The target was a YdhG-like domain-containing protein from Flavobacteriales.

Target sequence: MKPSEVYILRQSSAFQEIIFYVISVIEQEIEGVELLFKWGIPYFYYHKKPFIYIAPNKTKGFVDVGFARGFQLHLHQSILIDENRNTVKSLRYFNIDSVDDSVLRDLIQEAKLLYKKIA

Starting minibinder: MSADEEIALLLDLLAMLAEAGEDAVIERIFRAFQKGVPISVLIRRMRRRLRWLRRHGLGFSREDEQ

This is the structural model for those sequences.
Amino acid sequence: MKPSEVYILRQSSAFQEIIFYVISVIEQEIEGVELLFKWGIPYFYYHKKPFIYIAPNKTKGFVDVGFARGFQLHLHQSILIDENRNTVKSLRYFNIDSVDDSVLRDLIQEAKLLYKKIA
Amino acid sequence: MSADEEIALLLDLLAMLAEAGEDAVIERIFRAFQKGVPISVLIRRMRRRLRWLRRHGLGFSREDEQ
């Protein structure tokens, strides 16, 4: 069992539902994406660079889906959370019903375009 | 700052270092993280490195070269 899977299975059932859904969407949208366990959390890498991380926040009750190049995105800017950051922007999900599938997929596909194959 | 806020800041600073091509620094920070160095200490180290990079190589955020 992968370290990321062990970590996810220790979360609440509500968080697991969100996390596994988001993982499934990223893997469906992006061919060649790699899920690692970095900094104590699940972290997708694309073309060997940080792509999207998934960081549960138990204290505040949301799952943070952070786009490593989030400041380079243009879609859905009223939804993305920057929280005084300089590079990362996040989607934050309090429950599975709050996951807007079209917004999530739009942002994943836009983010994909920011990455080039390593020459 | 809460632990979750520190994690978010750490991840933002790591993304900045990655954009700057600072893979060796990132690896050293990761090893320190694995050894249990507090996240607040790691944040300070990353900020120091980013400030140094701006002073010595960032044309866009600091003018004056001559």

Every structure and binding outcome described here was predicted by a computer model, and none was measured.

Round 1 changed the binder's leucine 11 to valine and phenylalanine 33 to arginine. The variant underperformed the starting design in silico. On the binder's first helix, Leu11 had nestled among target Trp39, Ile41, Tyr43 and Tyr53, while Phe33, on the second helix, had met the same tryptophan. The model could not place the variant reliably. A shorter side chain and a charged one probably covered this hydrophobic patch less well, though either could have been responsible.

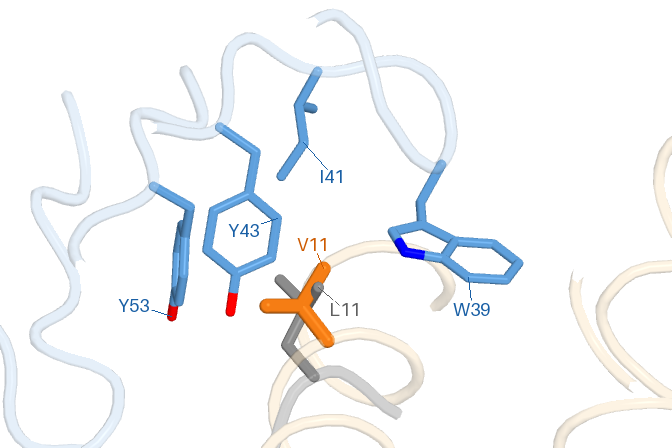
Leucine 11 to valine, with the old side chain in gray, the new one in orange, and target Trp39, Ile41, Tyr43 and Tyr53 in blue. Only one of the repeated predictions is pictured each time, with dashes for its possible hydrogen bonds; only those that persist from model to model count as bonds in the text.

Round 2 took aspartate 12 to threonine and phenylalanine 33 to leucine. By the model, binding was far less likely than for the starting design. Binder Asp12 had rested against target Arg85 and Val88 and hydrogen-bonded to the backbone of Asn86, Thr87 and Val88. A carboxylate can accept bonds from several backbone amides in a loop, which neutral threonine would struggle to imitate. That remained an inference, as no dependable complex emerged and the binder had also lost its ring beside target Trp39.

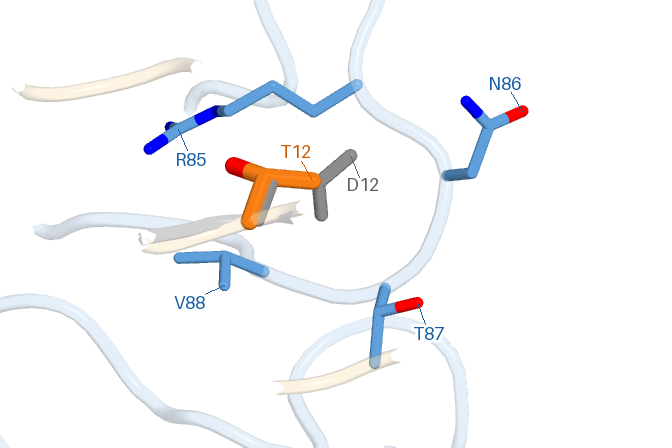
Aspartate 12 to threonine, overlaid on the earlier pose beside target Arg85, Asn86, Thr87 and Val88.

Round 3 combined leucine 11 to isoleucine with aspartate 12 to histidine, and the predicted binding was much weaker. These neighboring binder residues had served different surfaces, the target's hydrophobic patch and its Arg85 to Val88 loop. The variant's placement was uncertain, but a differently branched side chain and a bulky, mostly neutral ring may have disturbed both.

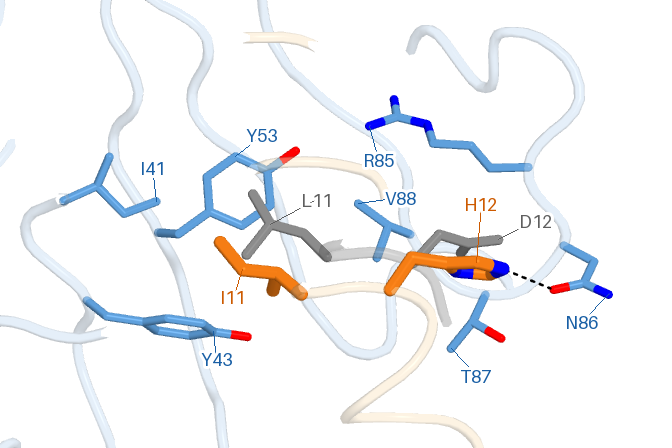
Aspartate 12 to histidine and leucine 11 to isoleucine, with target Ile41, Tyr43, Tyr53 and Arg85 to Val88.

In round 4, the substitutions were aspartate 12 to tyrosine and methionine 16 to tyrosine. This design underperformed badly in silico. Both original binder residues had engaged the same target loop, with Met16 lying against Asn86. The model found no convincing arrangement, perhaps because the large rings crowded the loop while removing the carboxylate that had held it.

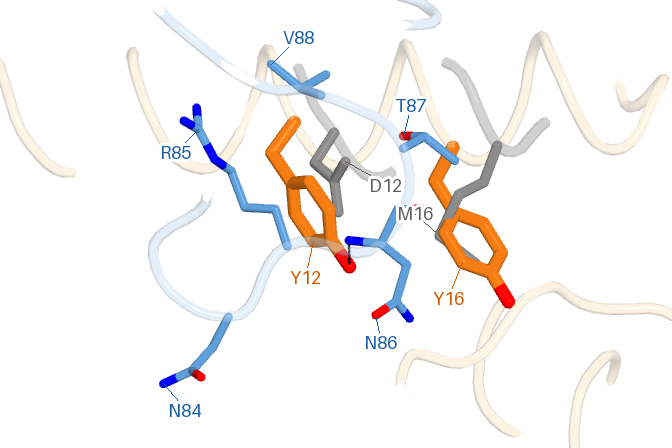
Aspartate 12 to tyrosine and methionine 16 to tyrosine, beside target Asn84 to Val88.

Round 5 paired leucine 11 to isoleucine with glutamate 19 to aspartate, leaving the design less likely to bind, by the model. Binder Glu19 had formed a salt bridge with target Arg69. Aspartate keeps the charge but has less reach, and isoleucine keeps leucine's size but branches nearer the backbone. Geometry therefore seemed to matter, although the new contacts could not be established.

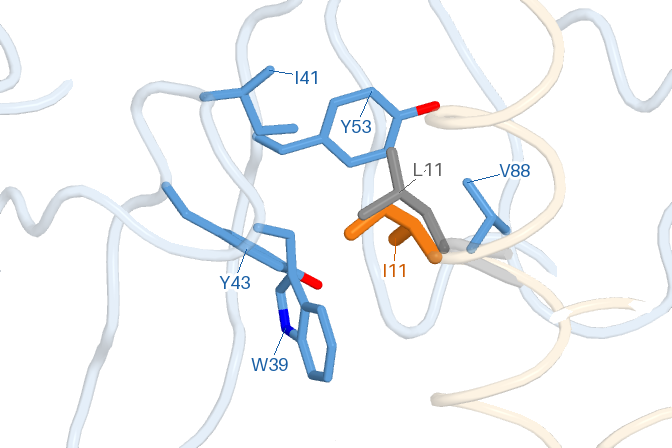
Leucine 11 to isoleucine, among target Trp39, Ile41, Tyr43, Tyr53 and Val88.

Round 6 changed glutamate 5 to glycine and aspartate 12 to leucine. The model predicted far weaker binding and settled on no clear complex. Glycine could not keep binder Glu5's salt bridge to target Lys60, and it tends to loosen helices. Leucine's side chain could not hydrogen-bond to the target loop, a plausible cost given the earlier replacements of Asp12. The starting design remained the running best.

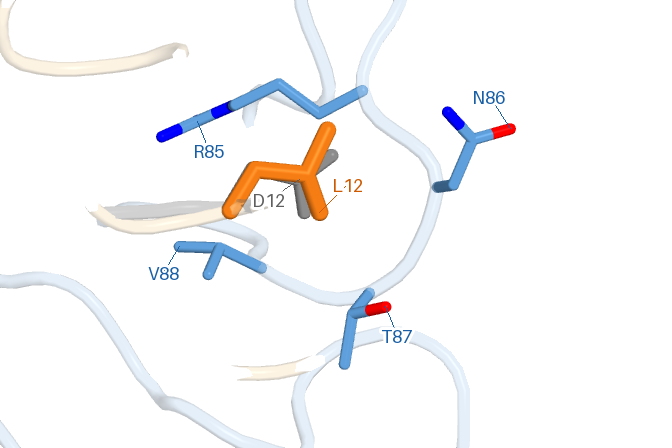
Aspartate 12 to leucine, superimposed on the earlier pose near target Arg85 to Val88.

Round 7 introduced leucine 14 to valine and phenylalanine 33 to methionine. The variant outperformed the starting design in silico by a wide margin and became the running best. Both binder positions touched target Trp39 before and after. Elsewhere, binder Ile26 joined them at the tryptophan, and binder Ala15 reached target Ala68. A smaller valine and a flexible methionine may have let the helices settle more closely around the ring, but their contributions could not be separated.

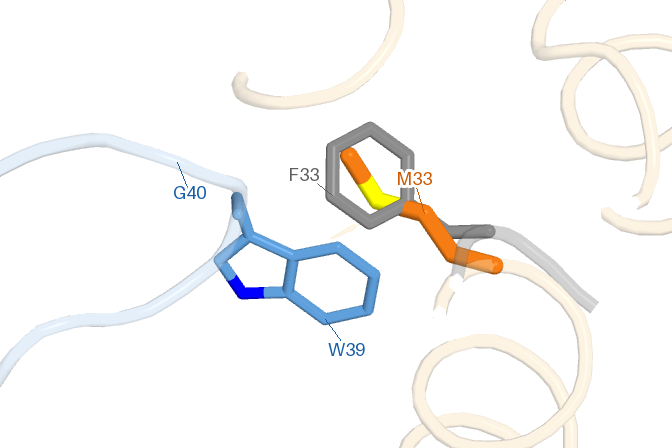
Phenylalanine 33 to methionine, next to target Trp39 and Gly40.

Round 8 added alanine 18 to serine and isoleucine 29 to lysine. Predicted binding was tighter, and both substitutions were carried forward. Binder Ser18 sat against target Pro50 as alanine had, whereas Lys29 only grazed target Trp39, which isoleucine had contacted more fully. Binder Asp23 gained a salt bridge to target Lys49, and binder Met46, on the third helix, met Trp39 as binder Ile26 left it. Binder Glu19 exchanged target Arg69 for Thr87. The benefit may have come from this wider rearrangement, since neither new side chain added a partner.

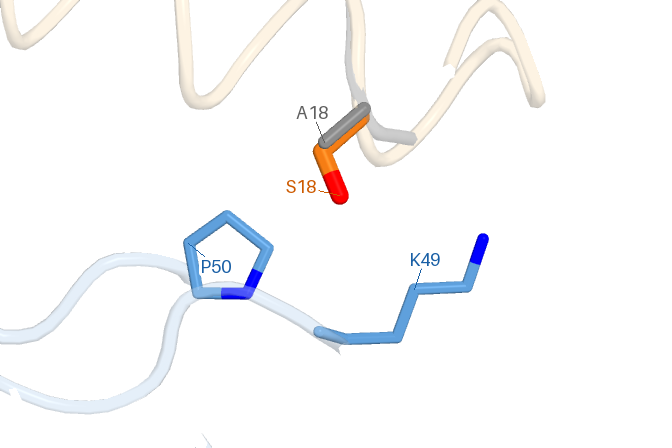
Alanine 18 to serine, beside target Lys49 and Pro50.

Round 9 tried leucine 11 to isoleucine with methionine 33 to tyrosine. The model rated this design far less likely to bind than the running best. Yet binder Ile11 kept leucine's partners, and binder Tyr33 stayed on target Trp39 while hydrogen-bonding to the backbone of Gly40. Binder Glu5 and Glu19 even gained salt bridges to target Lys60 and Arg69, though contacts with target Thr59 and Thr87 were lost. These exchanges did not explain so large a drop.

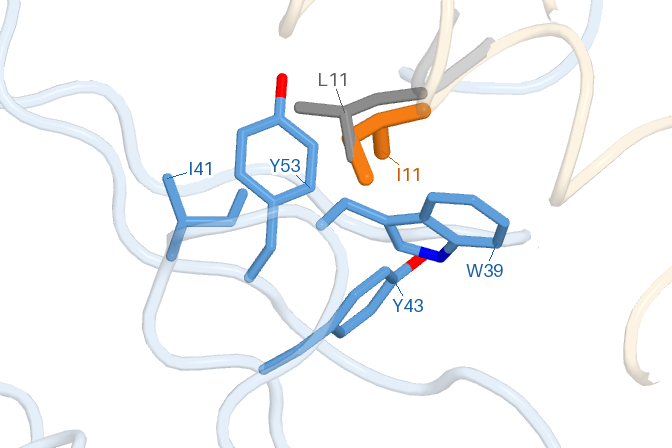
Leucine 11 to isoleucine, facing target Trp39, Ile41, Tyr43 and Tyr53.

Round 10 changed aspartate 23 to tryptophan and phenylalanine 30 to valine, and the variant greatly underperformed in silico. Binder Trp23 lay against target Lys49 and Pro50 but could not keep the salt bridge to the lysine. Binder Val30 still reached target Trp39 but lost phenylalanine's contact with Lys38. Either loss could have mattered, and a restored bridge from binder Glu19 to target Arg69 was evidently not enough to compensate.

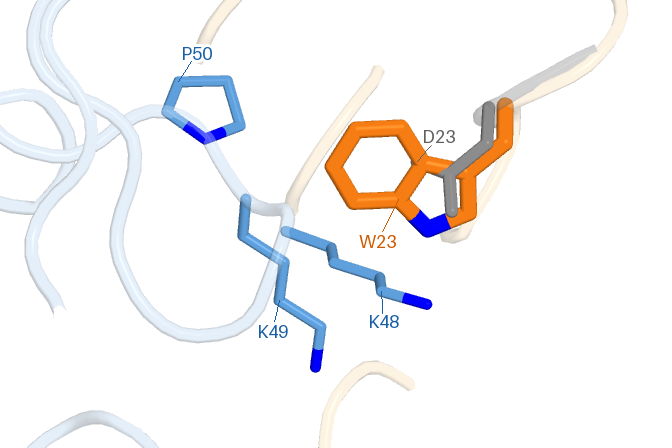
Aspartate 23 to tryptophan, with target Lys48, Lys49 and Pro50.

Round 11 brought glutamate 19 to threonine and glutamate 63 to aspartate. Binding was predicted to be much weaker. In the running best, binder Glu19 hydrogen-bonded to target Gln72 and touched Thr87, while Glu63, in a binder loop, had no consistent partner. Threonine's short reach was thus the likelier cause, although the variant's position was too uncertain to confirm it.

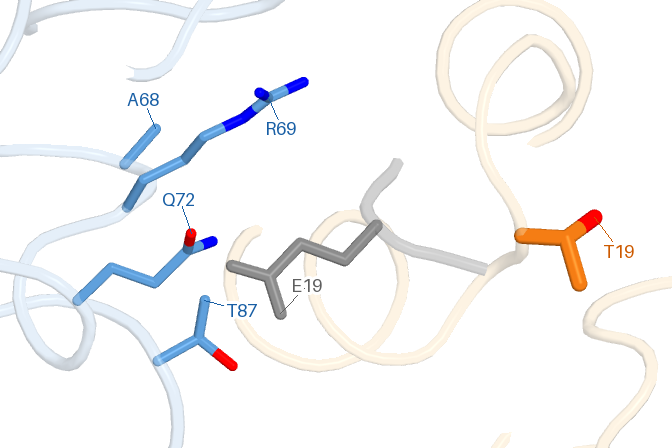
Glutamate 19 to threonine, overlaid on the earlier pose with target Ala68, Arg69, Gln72 and Thr87.

In round 12, leucine 10 to proline accompanied glutamate 63 to leucine. The result was far less likely to bind, by the model. Binder Pro10 lost leucine's contact with target Trp39, and binder Leu63 found target Gln72. The whole binder shifted, gaining some contacts but pulling its Leu11 away from target Trp39 and Tyr43. Proline lacks the backbone amide hydrogen that a helix uses, so it may have distorted the first helix.

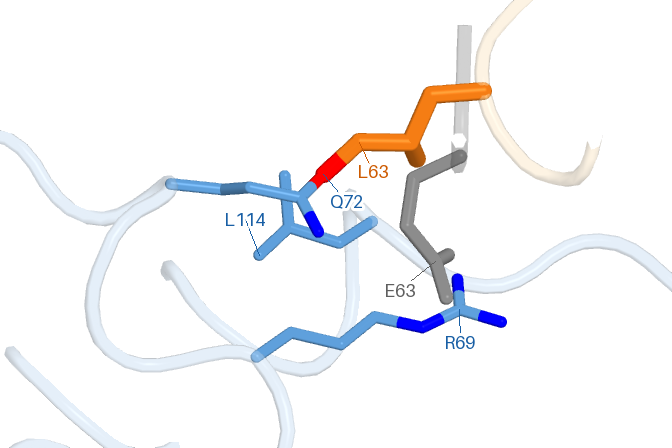
Glutamate 63 to leucine, with the old binder superimposed on the new pose near target Arg69, Gln72 and Leu114.

Round 13 took aspartate 4 to threonine and aspartate 12 to tyrosine. In silico, it underperformed severely. Binder Asp4 had touched target Asn57 and hydrogen-bonded to Thr59, while binder Asp12 had still held the target loop's backbone. As with every other replacement of Asp12, no reliable complex was predicted, which made that substitution the stronger suspect.

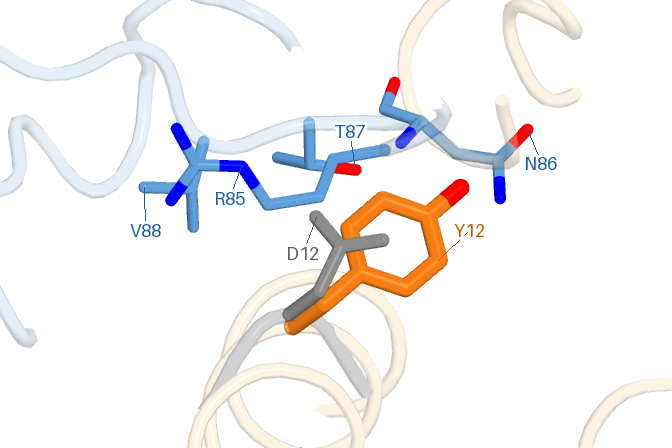
Aspartate 12 to tyrosine, placed on the earlier pose beside target Arg85 to Val88.

Round 14 changed leucine 10 to glutamine and glutamate 19 to lysine. The model expected far weaker binding and left the binder's placement unresolved. Glutamine put a polar amide where leucine had covered target Trp39. Lysine reversed the charge of the binder residue that had bonded to target Gln72, and it may have been repelled by nearby target Arg69.

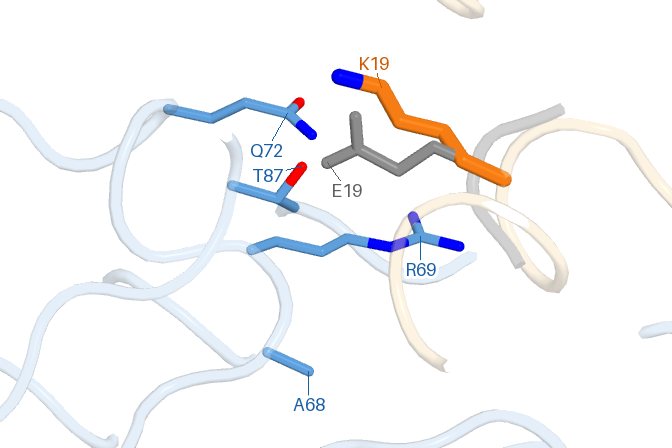
Glutamate 19 to lysine, near target Ala68, Arg69, Gln72 and Thr87.

Round 15 combined methionine 16 to asparagine with aspartate 23 to tyrosine, making binding much less likely, by the model. No trustworthy structure showed the new contacts. The shorter asparagine may have lost methionine's hold on target Asn86, and tyrosine, like tryptophan before it, offered no negative charge to target Lys49.

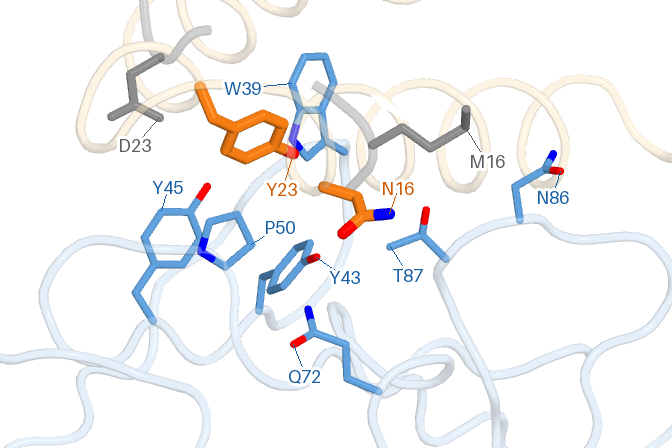
Methionine 16 to asparagine and aspartate 23 to tyrosine, overlaid on the earlier pose with target residues including Pro50, Asn86 and Thr87.

Round 16 changed isoleucine 7 to methionine and aspartate 23 to glutamate. This variant outperformed the running best in silico and replaced it. Binder Met7 only brushed target Trp39, as isoleucine had. Binder Glu23 skimmed target Lys48, Lys49 and Pro50 without retaining the salt bridge. Binder Asp4 also lost target Asn57 and Thr59, and binder Leu11 lost target Tyr43. The contacts did not account for the gain, though an acid near the lysines may have preserved some attraction.

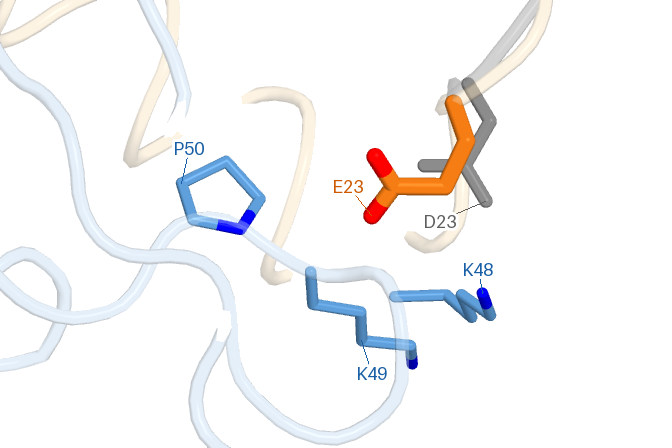
Aspartate 23 to glutamate, beside target Lys48, Lys49 and Pro50.

That design was the best overall and was predicted to bind far more tightly than the start. It carried isoleucine 7 to methionine, leucine 14 to valine, alanine 18 to serine, aspartate 23 to glutamate, isoleucine 29 to lysine and phenylalanine 33 to methionine, and its interface was modelled with confidence.

Final sequence: MSADEEMALLLDLVAMLSEAGEEAVIERKFRAMQKGVPISVLIRRMRRRLRWLRRHGLGFSREDEQ

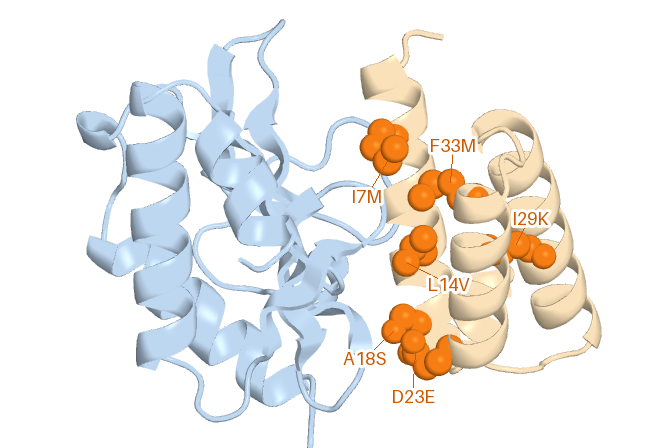
The final complex, with the target in pale blue, the binder in pale orange and the side chains that differ from the start as orange spheres.

The predictions favored a binder that surrounded target Trp39 with hydrophobic side chains: Leu10, Leu11 and Val14 from the first helix, Phe30 and Met33 from the second, and Met46 from the third. Valine 14 and methionine 33 were preferred as a pair over leucine and phenylalanine. Binder Leu11 also reached target Ile41 and Tyr53, and every variant with valine or isoleucine there underperformed in silico. Beside this cluster, the predictions favored aspartate at binder position 12, bonded to the backbone of target Asn86 to Val88.

Around that core, the favored binder set small Ala15 against target Ala68 and Thr87, Met16 against target Asn86, and Ser18 against target Pro50. It used glutamates at position 19 to reach target Gln72, at 23 near target Lys48 and Lys49, and at 27 to form a salt bridge with target Lys38. The predictions argued against replacing binder Asp12, Phe30 or Met16, putting proline or glutamine at 10, shortening or reversing the charge of Glu19, and placing an aromatic ring at 23. Because substitutions always came in pairs, each preference remained an inference, firmest where it recurred with different partners, as at positions 11 and 12.